# VapC45 PIN-like domain and an antibody Fv, contact by contact

Target, VapC45 PIN-like domain-containing protein: MSSAQDLRLFLDRSSNSKRLAQALRDMGTDVVTIGERYGVKPAETVKDVRWLSEASSEGRICVGADSSILKNELEIAAVLESSARYLLYPNNNLSARQQIERFQGLLPEMLPLIDRPGPWAYKMTPDGLLEVPEAVLRKRLEDRKRRRE

Starting binder, an antibody Fv numbered sequentially along each chain (VH is HC, VL is LC): VH: DVQLQESGPSLVKPSQTLSLTCSVTGDSDPDDYRSWIRKFPGNRLEYMGYVTYDGYTDYNPSLKSRISITRDTSKNQYYLDLNSVTTEDTATYYCANGQLKYWGQGTLVTVSA VL: DIVLTQSPATLSVTPGNSVSLSCRASQSVGYRYHWYQQKSHESPRLLIKAFLSLASGIPSRFSGSGSGTDFTLSINSVETEDFGMYFCQQSDPGLYTFGGGTKLEIK

Modelled complex:
């Protein structure tokens, strides 16, 4: 039976908070932040495909607070290409305390996801995890490509 | 609290278009996608499709040639159009949120000559 | 399409007894299924969310089990308010399908 100790996380640039990382570790999860992985300054410019693919190959679920990762062409493409697994706060407006409370309340719903292969993404809503349909992500990607042309 | 309310005609003639409106109040997640579901006589439920906040849709393949779901976020409304109806489309129609946690009361639409 | 088959179609029970309702999928859905209750003249009520999580406000006498193709909704010590229709739903995002339902009625 999966537990928080089997949950391995990667905090992206939008959730790269020492307070959040420590609280997640206190819950028993294995956490790496992008700043810890690459160094504070290189983390600002490391390419999405690189950190997404490395986090995925290490069996880590990504955590973020900026939904643009699922809305912008290059970022959607990187998520899909890397088979990334993502948990997203709905927006950047939550305080660190609110982020911690939300994650803790949703932890039981996350445990079955530990072994689910990517790509997938869930929004961490007050009412539970809400999966973003892969079909929507692919349609957004195609629409963004078409608009660029 | 999120509340959803269906409105539209209760009787539609065969071959016409069934058009329904869902009005949403108390919505705290405008990015949530919105669904239409129907329940046939005999208690069979059928998921019809959804529309996202930015207008992307996906439809039940059995309805794909006849269905259109659209959304007006400025009015907090979304809409169902089902073309070329037959008596087999008689059902109670529900609107619901993406997690299917919040449902409207349902509206019975009868397709009859 | 993923077909969900619920059994039995009707289940008669005396209040206080425990029951189990079955749902079978035509192909694996893992843990991605929901359970709903629908009483006469009401909209469906979510009971069990994907990954066997109990929905908010639902009594603990309800529980889900199983994954893949075979799922069970259990009601421990049925109360009179529990009678009605029960539906399983595969919750693959966007294009859901529902089972045919099980009617739970008083014996």
């Amino acid at each position: 039976m999966s537990s928080a100790q089997d949950l391995r996380l990667f905090l992206d640039r939008s959730s790269n908070s020492k307070r959040l990382a420590q609280a997640l570790r206190d819950m028993g999860t294995d956490v790496v932040t992008i700043g810890e992985r690459y160094g504070v300054k290189p983390a600002e410019t490391v390419k999405d495909v690189r950190w997404l693919s490395e986090a995925s190959s290490e069996g880590r679920i990504c955590v973020g607070a900026d939904s643009s990762i699922l809305k912008n062409e290059l970022e959607i493409a990187a998520v899909l290409e890397s088979s990334a697994r993502y948990l997203l706060y709905p927006n950047n407006n939550l305080s660190a305390r609110q982020q911690i409370e939300r994650f803790q309340g949703l932890l039981p719903e996350m445990l079955p996801l530990i072994d689910r292969p990517g790509p997938w993404a869930y929004k961490m809503t007050p009412d539970g995890l809400l999966e973003v349909p892969e079909a929507v992500l692919r349609k957004r990607l195609e629409d963004r490509k078409r608009r660029r042309e | 609290d999120v509340q959803l309310q269906e409105s539209g005609p209760s009787l539609v003639k065969p071959s016409q278009t069934l058009s329904l409106t869902c009005s949403v109040t108390g919505d705290s997640d405008p990015d949530d996608y919105r669904s239409w579901i129907r329940k046939f006589p005999g208690n069979r439920l059928e998921y019809m499709g959804y529309v996202t906040y930015d207008g992307y849709t996906d439809y039940n393949p059995s309805l794909k040639s006849r269905i259109s779901i659209t959304r007006d976020t400025s009015k907090n409304q979304y809409y169902l159009d089902l073309n070329s109806v037959t008596t087999e489309d008689t059902a109670t129609y529900y609107c619901a949120n993406g997690q299917l946690k919040y449902w409207g009361q349902g509206t019975l639409v009868t397709v009859s000559a | 399409d993923i077909v969900l088959t619920q059994s039995p179609a009707t289940l008669s029970v005396t209040p206080g007894n425990s029951v189990s309702l079955s749902c079978r999928a035509s192909q694996s859905v893992g843990y991605r299924y929901h359970w709903y209750q629908q009483k006469s003249h009401e909209s469906p009520r979510l009971l069990i969310k994907a990954f066997l999580s109990l929905a908010s406000g639902i009594p603990s006498r309800f529980s889900g089990s199983g994954s893949g193709t075979d799922f069970t909704l259990s009601i421990n010590s049925v109360e009179t308010e529990d009678f009605g229709m029960y539906f399983c739903q595969q919750s693959d995002p966007g294009l859901y399908t529902f089972g045919g339902g099980t009617k739970l009625e008083i014996k």

Every structure and every binding outcome here comes from a structure prediction model; none has been measured in an assay.

## CDR-H1 and the light-chain edge

The first variant combines HC Y33L, LC R32Q and LC P93N. In silico, this trio should lower affinity for the target by a large margin, so the starting design remains the reference. In the reference, HC Y33 packs on target P133, LC R32 lies against target R116 despite their like charges, and LC P93 packs on target E131 and P133. The variant has no reliable predicted pose, so its new contacts can't be read. One likely factor is that L33 lacks the flat aromatic ring that Y33 sets against P133.

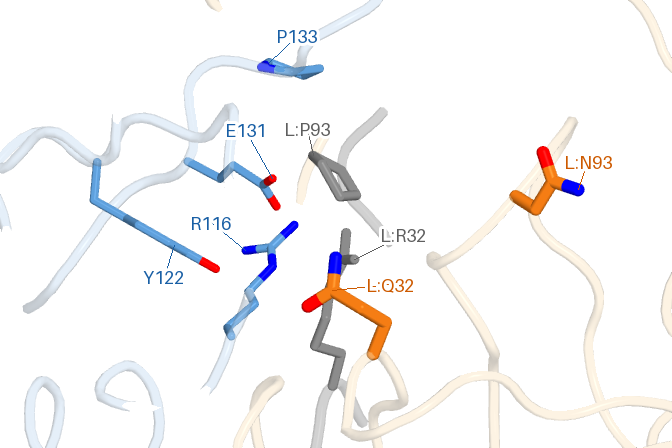
LC R32Q and LC P93N near target R116, Y122, E131 and P133, with the old side chains gray, the new ones orange and the target blue. Here and below, any dashes link polar atoms that lie close in one sampled model; only those that persist from model to model count as bonds in the text.

## CDR-H1 and CDR-H2 over the basic helix

The next variant carries HC D32V, HC Y50V and HC D58E. If you make these replacements in this binder, predicted binding to the target goes down sharply, and the reference stands. HC Y50 packs on target P133 and V136, while D32 and D58 make only marginal contact, D32 with K123 and L130, D58 with A135 and K139. The model doesn't settle on a placement for the variant. V50 is much smaller than Y50 and probably can't cover the same nonpolar surface.

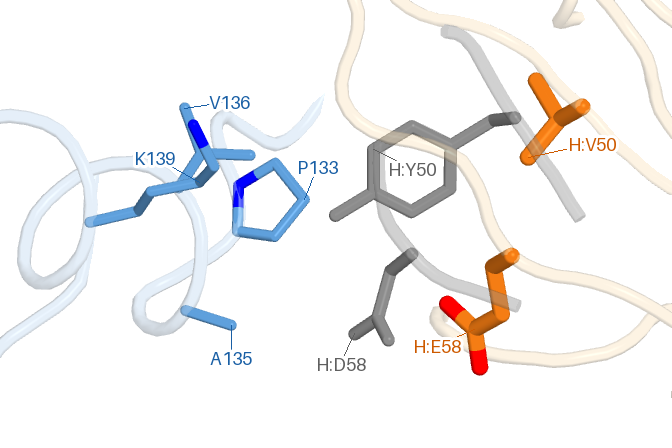
HC Y50V and HC D58E near target P133, A135, V136 and K139.

Another variant of the same reference has HC D29E, HC D32G and HC D54G. On this prediction, the three together would make binding much weaker, and the reference is kept. HC D29 forms a salt bridge with target K123, and HC D54 forms one with target R140. D29E keeps its negative charge, but D54G removes one, which plausibly leaves R140 without its partner. The variant's own contacts are too uncertain to confirm this.

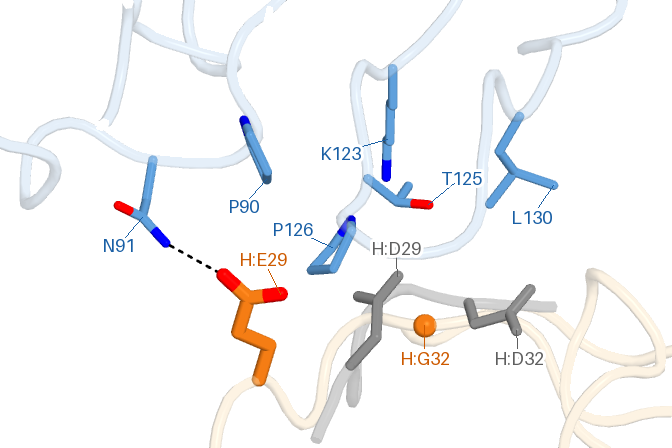
HC D29E and HC D32G near target P90, N91, K123, T125, P126 and L130.

Next come HC P30T, HC Y56I and LC G94D. Should these be made, recognition of the target is predicted to improve, and this variant becomes the reference. HC Y56 packs on target K139, R140 and D143 and hydrogen-bonds to D143 and R144. I56 keeps all of the packing and loses the hydrogen bonds. Neither position 30 of HC nor position 94 of LC has a steady target contact before or after. Elsewhere, HC D54 adds a salt bridge with R144, while HC D29 loses its salt bridge with K123. The extra pairing at D54 may help offset the lost hydrogen bonds, but the gain can't be assigned to any one replacement.

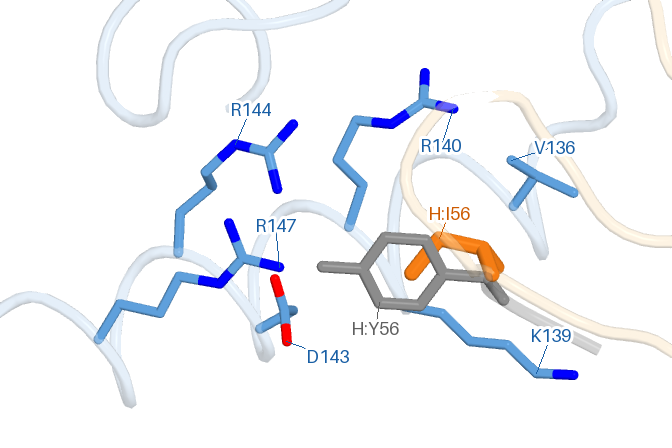
HC Y56I near target V136, K139, R140, D143, R144 and R147.

## The acidic CDR-H1 and its light-chain neighbors

On the updated reference, a variant tries HC D29S, HC D31N and LC R32N. Compared with the reference, it produces far looser predicted binding and is dropped. HC D31 now forms salt bridges with target K71 and K123, and its backbone hydrogen-bonds to K123. LC R32 pairs with target E131, and HC D29 only grazes P90 and K123. All three replacements are uncharged, so the salt bridges at D31 and R32 can't survive, a likely contributor to the drop. No dependable pose emerges to show what replaces them.

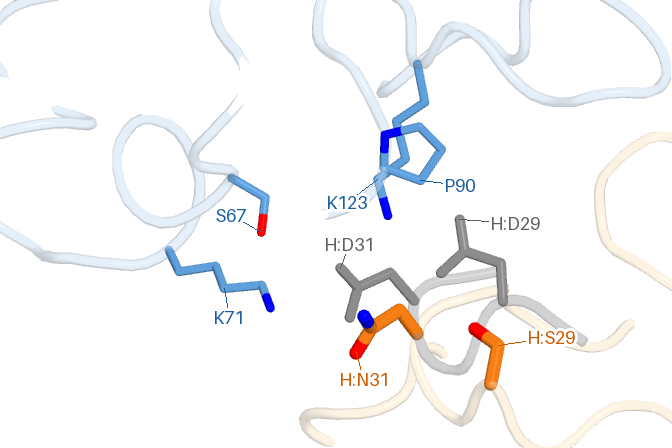
HC D31N and HC D29S near target S67, K71, P90 and K123, with the variant laid onto the earlier design's pose.

The same reference is then given HC D31Y, HC I56V and LC F51M. In simulations of the complex with the target, this variant binds far less favorably than the reference, which is retained. HC D31 holds the two lysines, HC I56 packs on target K139, R140 and D143, and LC F51 packs on target E109, P112, L113 and Y122. The variant's placement is unresolved. Y31 has no negative charge to offer K71 and K123, which probably costs binding. V56 and M51 are milder changes, but their share is unknown.

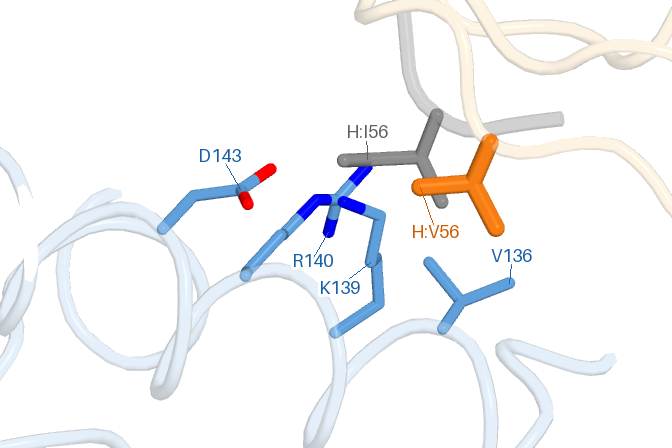
HC I56V near target V136, K139, R140 and D143.

HC Y33L returns in the following variant, now with LC R32E and LC K49Y. In silico, this set should lower affinity for the target greatly, and the reference is unchanged. HC Y33 still packs on target P133. LC R32 pairs with target E131, and LC K49 pairs with target E109 while its side chain hydrogen-bonds to the backbone of D127. The two light-chain replacements remove both positive charges facing those acids, a plausible source of the loss. With no trustworthy pose, the effects can't be separated.

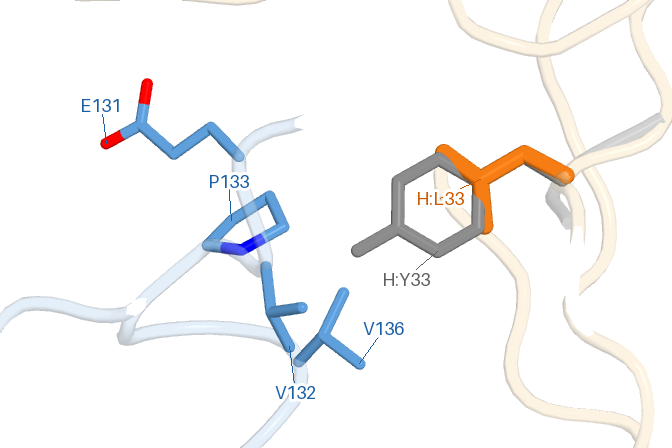
HC Y33L near target E131, V132, P133 and V136, with the variant laid onto the earlier design's pose.

## CDR-H3 along the strand at L130

Attention moves to HC D58G, HC Q99H and HC K101L. If you make these replacements in this binder, predicted binding to the target goes up, and the variant becomes the new reference. HC D58 gives up a salt bridge with target K139. HC Q99 exchanges hydrogen bonds to T125 and to the backbone of G128 and L129 for one from H99 to the backbone of E131, still packing on L130. L101 loses K101's salt bridge with D127 but keeps packing on it. Meanwhile LC D94 gains a salt bridge with K139 and packs on A135, and HC Y50 hydrogen-bonds to K139. These new partners may compensate K139 for the loss of D58.

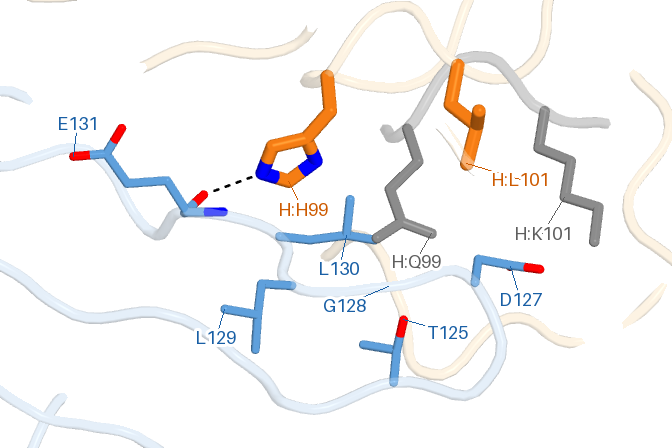
HC Q99H and HC K101L near target T125, D127, G128, L129, L130 and E131.

A variant with HC D32E, LC Y33L and LC D94E follows. On this prediction, the set would make binding no different, so the reference stays. E32 packs on target K123 and forms salt bridges with K123 and R140, where D32 merely grazed K123. LC E94, though still acidic, loses D94's contacts with A135 and K139, and HC Y50 loses its hydrogen bond to K139. LC position 33 has no steady target contact either way. The new charge pairs and the lost ones may roughly cancel.

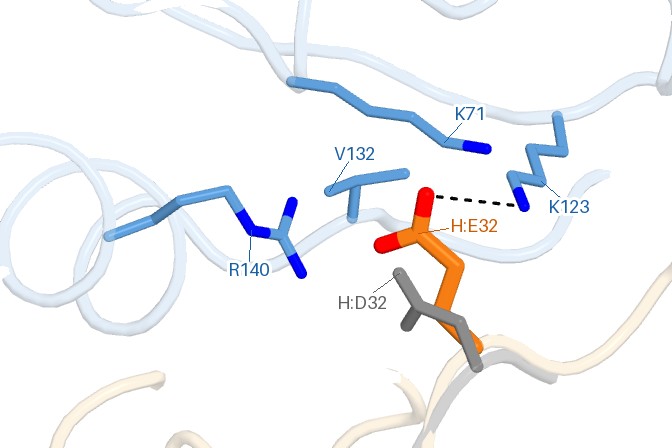
HC D32E near target K71, K123, V132 and R140.

HC D32S, HC Y33P and LC F51N are tried together next. Should they be made, recognition of the target is predicted to deteriorate, clearly though not drastically, and the reference holds. P33 loses the packing on target P133 and barely reaches L130. LC N51 packs on E109 and P112 but no longer on L113. S32 makes only slight contact, as D32 did. H99 swaps its hydrogen bond to the backbone of E131 for one to T125, and the hydrogen bonds from HC Y50 to K139 and HC Y102 to D127 disappear. Replacing two aromatic residues with smaller side chains probably weakens the nonpolar contact.

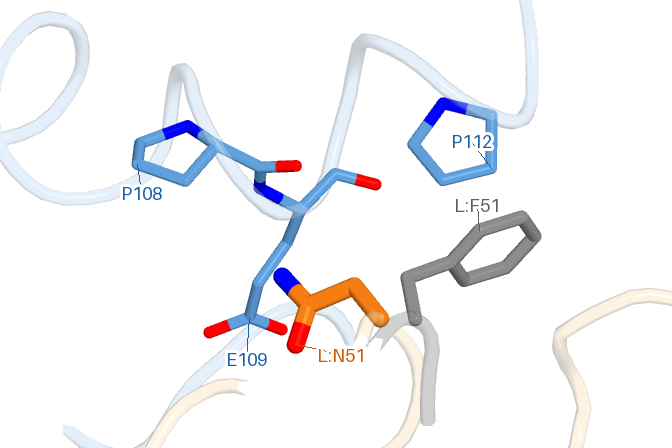
LC F51N near target P108, E109 and P112, with the old binder laid onto the new pose.

## CDR-H2 on the K139–R147 helix

The next combination is HC Y33L, HC I56D and LC K49H. Compared with the reference, it produces much looser predicted binding, so nothing is carried forward. HC Y33 packs on target P133, HC I56 on K139, R140 and D143, and LC K49 forms a salt bridge with E109. The variant can't be placed with confidence. D56 might suit the two basic residues, but it would also sit near acidic D143 and lacks isoleucine's greasy surface, so lost packing is a reasonable suspicion.

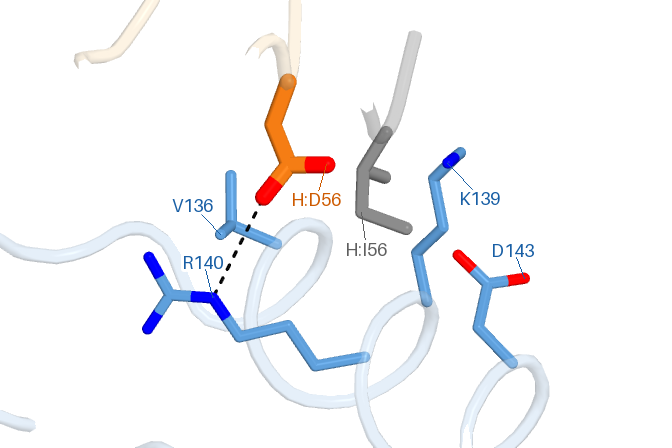
HC I56D near target V136, K139, R140 and D143.

HC Y53Q, HC D54R and LC D94V make up the following variant. In simulations of the complex with the target, it binds far less favorably than the reference, which survives. HC D54 forms salt bridges with target R140 and R144; R54 places a positive charge beside those same arginines, and the repulsion is a likely cause of the loss. Q53 also loses Y53's packing on K71, and LC V94 loses D94's contacts with A135 and K139. The binder shifts on the target, and HC T57 loses its backbone hydrogen bond to K139.

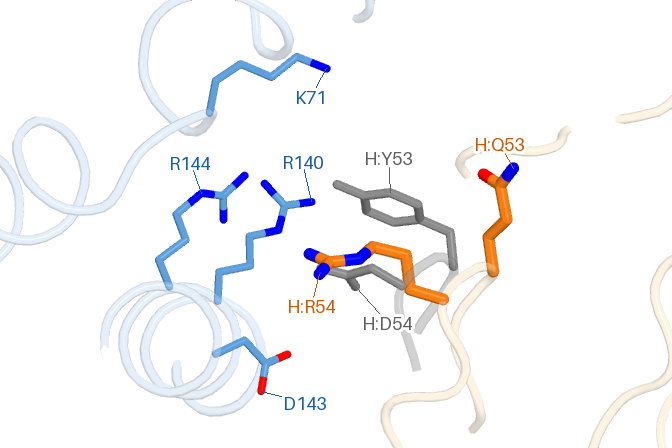
HC D54R and HC Y53Q near target K71, R140, D143 and R144.

## CDR-L2 on the P108–P112 surface

A variant with HC Y33F, LC S53F and LC P93S comes next. In silico, these replacements should raise affinity for the target, and the variant becomes the reference. F33 keeps the packing on target P133, while S93 loses P93's contact with A135. LC S53 scarcely touched E109, whereas F53 packs on P108, E109 and P112. That added aromatic contact with two prolines is the most visible gain, though the three replacements weren't tested apart.

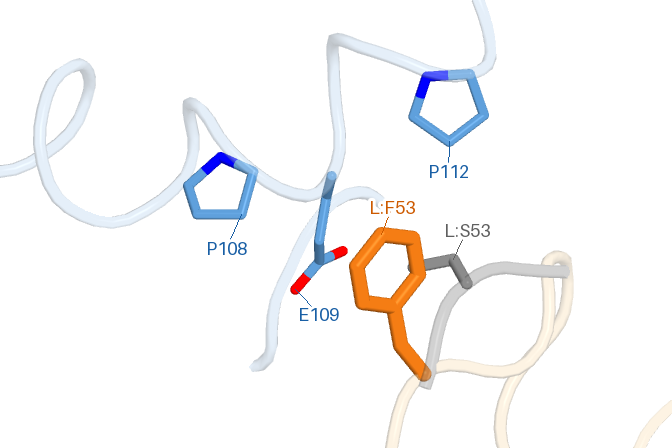
LC S53F near target P108, E109 and P112.

The new reference then receives HC I56Y, HC T57Y and LC F51W. If you make these replacements in this binder, predicted binding to the target goes down steeply, and they are not kept. Yet several contacts look richer: HC Y56 packs on target R140, D143 and R144 and hydrogen-bonds to R144 and R147, and LC W51 packs on L113, R116 and Y122 and hydrogen-bonds to Y122. Against that, Y57 loses T57's backbone hydrogen bond to K139. The contacts alone don't explain so large a drop; three bulkier side chains may crowd the interface.

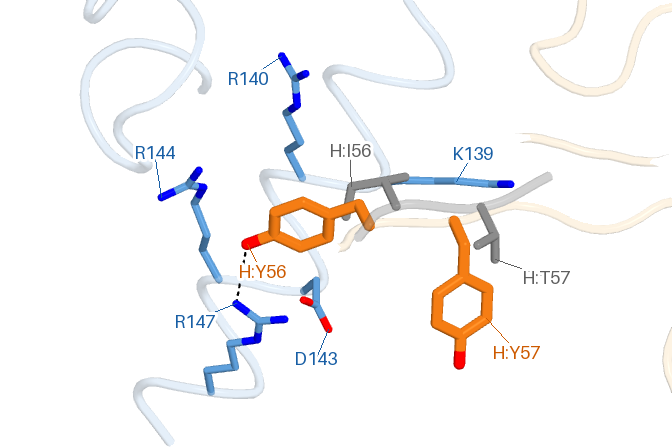
HC I56Y and HC T57Y near target K139, R140, D143, R144 and R147.

## CDR-H1 and CDR-H2 side by side

HC D29K, HC Y50E and HC I56V are combined next. On this prediction, they would make binding much weaker, leaving the reference in place. HC Y50 packs on target V136 and hydrogen-bonds to K139, HC I56 packs on K139, R140 and D143, and HC D29 lightly brushes P90, N91, T125 and P126. No convincing pose is found. E50 could in principle pair with K139, but it gives up the aromatic ring over V136, which may matter more.

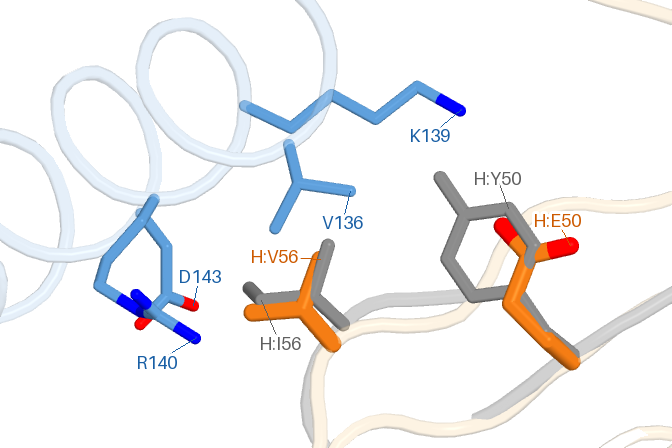
HC I56V and HC Y50E near target V136, K139, R140 and D143, with the variant laid onto the earlier design's pose.

Another variant has HC T30L, HC Y53D and HC L101Y. Should these be made, recognition of the target is predicted to continue essentially unaltered, so the reference remains. L30 packs on target P126 as well as T125, D53 exchanges Y53's packing on K71 for a salt bridge, and Y101 packs on D127 and L130 just as L101 does. Each position keeps a plausible contact, which fits the flat outcome.

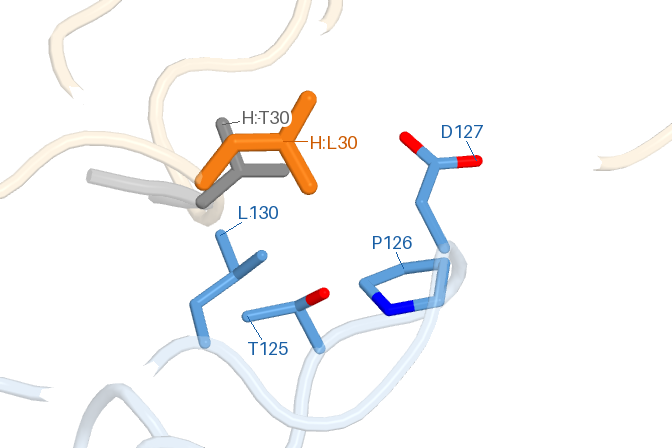
HC T30L near target T125, P126, D127 and L130.

## The complete interface

The best design overall is the variant that introduced HC Y33F, LC S53F and LC P93S. It also carries HC P30T, Y56I, D58G, Q99H and K101L, and LC G94D. Its interface is predicted with confidence, and its binding is predicted to be far stronger than the starting design's.

Final binder: VH: DVQLQESGPSLVKPSQTLSLTCSVTGDSDTDDFRSWIRKFPGNRLEYMGYVTYDGITGYNPSLKSRISITRDTSKNQYYLDLNSVTTEDTATYYCANGHLLYWGQGTLVTVSA VL: DIVLTQSPATLSVTPGNSVSLSCRASQSVGYRYHWYQQKSHESPRLLIKAFLFLASGIPSRFSGSGSGTDFTLSINSVETEDFGMYFCQQSDSDLYTFGGGTKLEIK

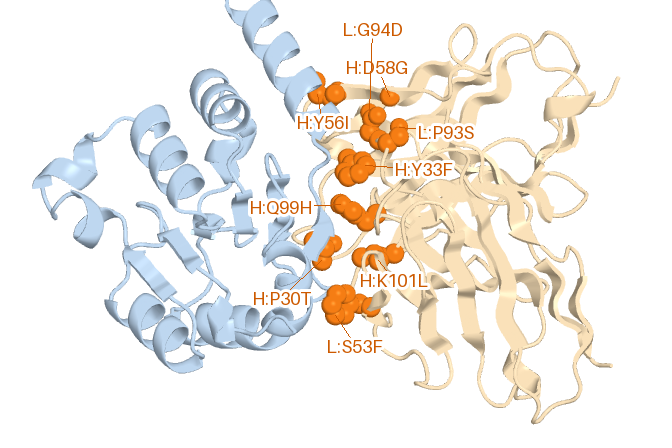
The whole final complex, with the target pale blue, the binder pale orange and the side chains that differ from the start shown as orange spheres.

## What this target wants from a binder

Every variant changed three positions at once, so these lessons are what the predictions favor, not isolated effects.

The nonpolar patches favor aromatic side chains. At HC 33, Y or F over target P133 appears in the strong designs, while every set with L or P loses. HC Y50, against V136 and K139, is best kept: V and E both appear in large losses. LC F51 suits P112 and L113, with M, N and W all found in weaker sets. LC F53 adds cover over P108 and P112.

The charged residues favor opposite partners. HC D31 faces K71 and K123, and HC D54 faces R140 and R144; keep both acidic. LC R32 and K49 face E131 and E109; keep both basic. LC D94 reaches K139, a contact the longer E doesn't retain. HC 32 tolerates E, but V, G and S come with losses.

HC 56 favors I packed along K139, R140 and D143. V, D and a return to Y all occur in sets that lose heavily, so neither added polarity nor size is a safe bet there. HC T57 is worth leaving alone for its backbone hydrogen bond to K139.

CDR-H3 gives more room: H99 and L101 work near L130, and Y101 looks equivalent. HC 53 accepts Y or D near K71. Above all, avoid putting positive charge beside the target's arginines, trimming the aromatic residues, or stripping the charges that pair across the interface.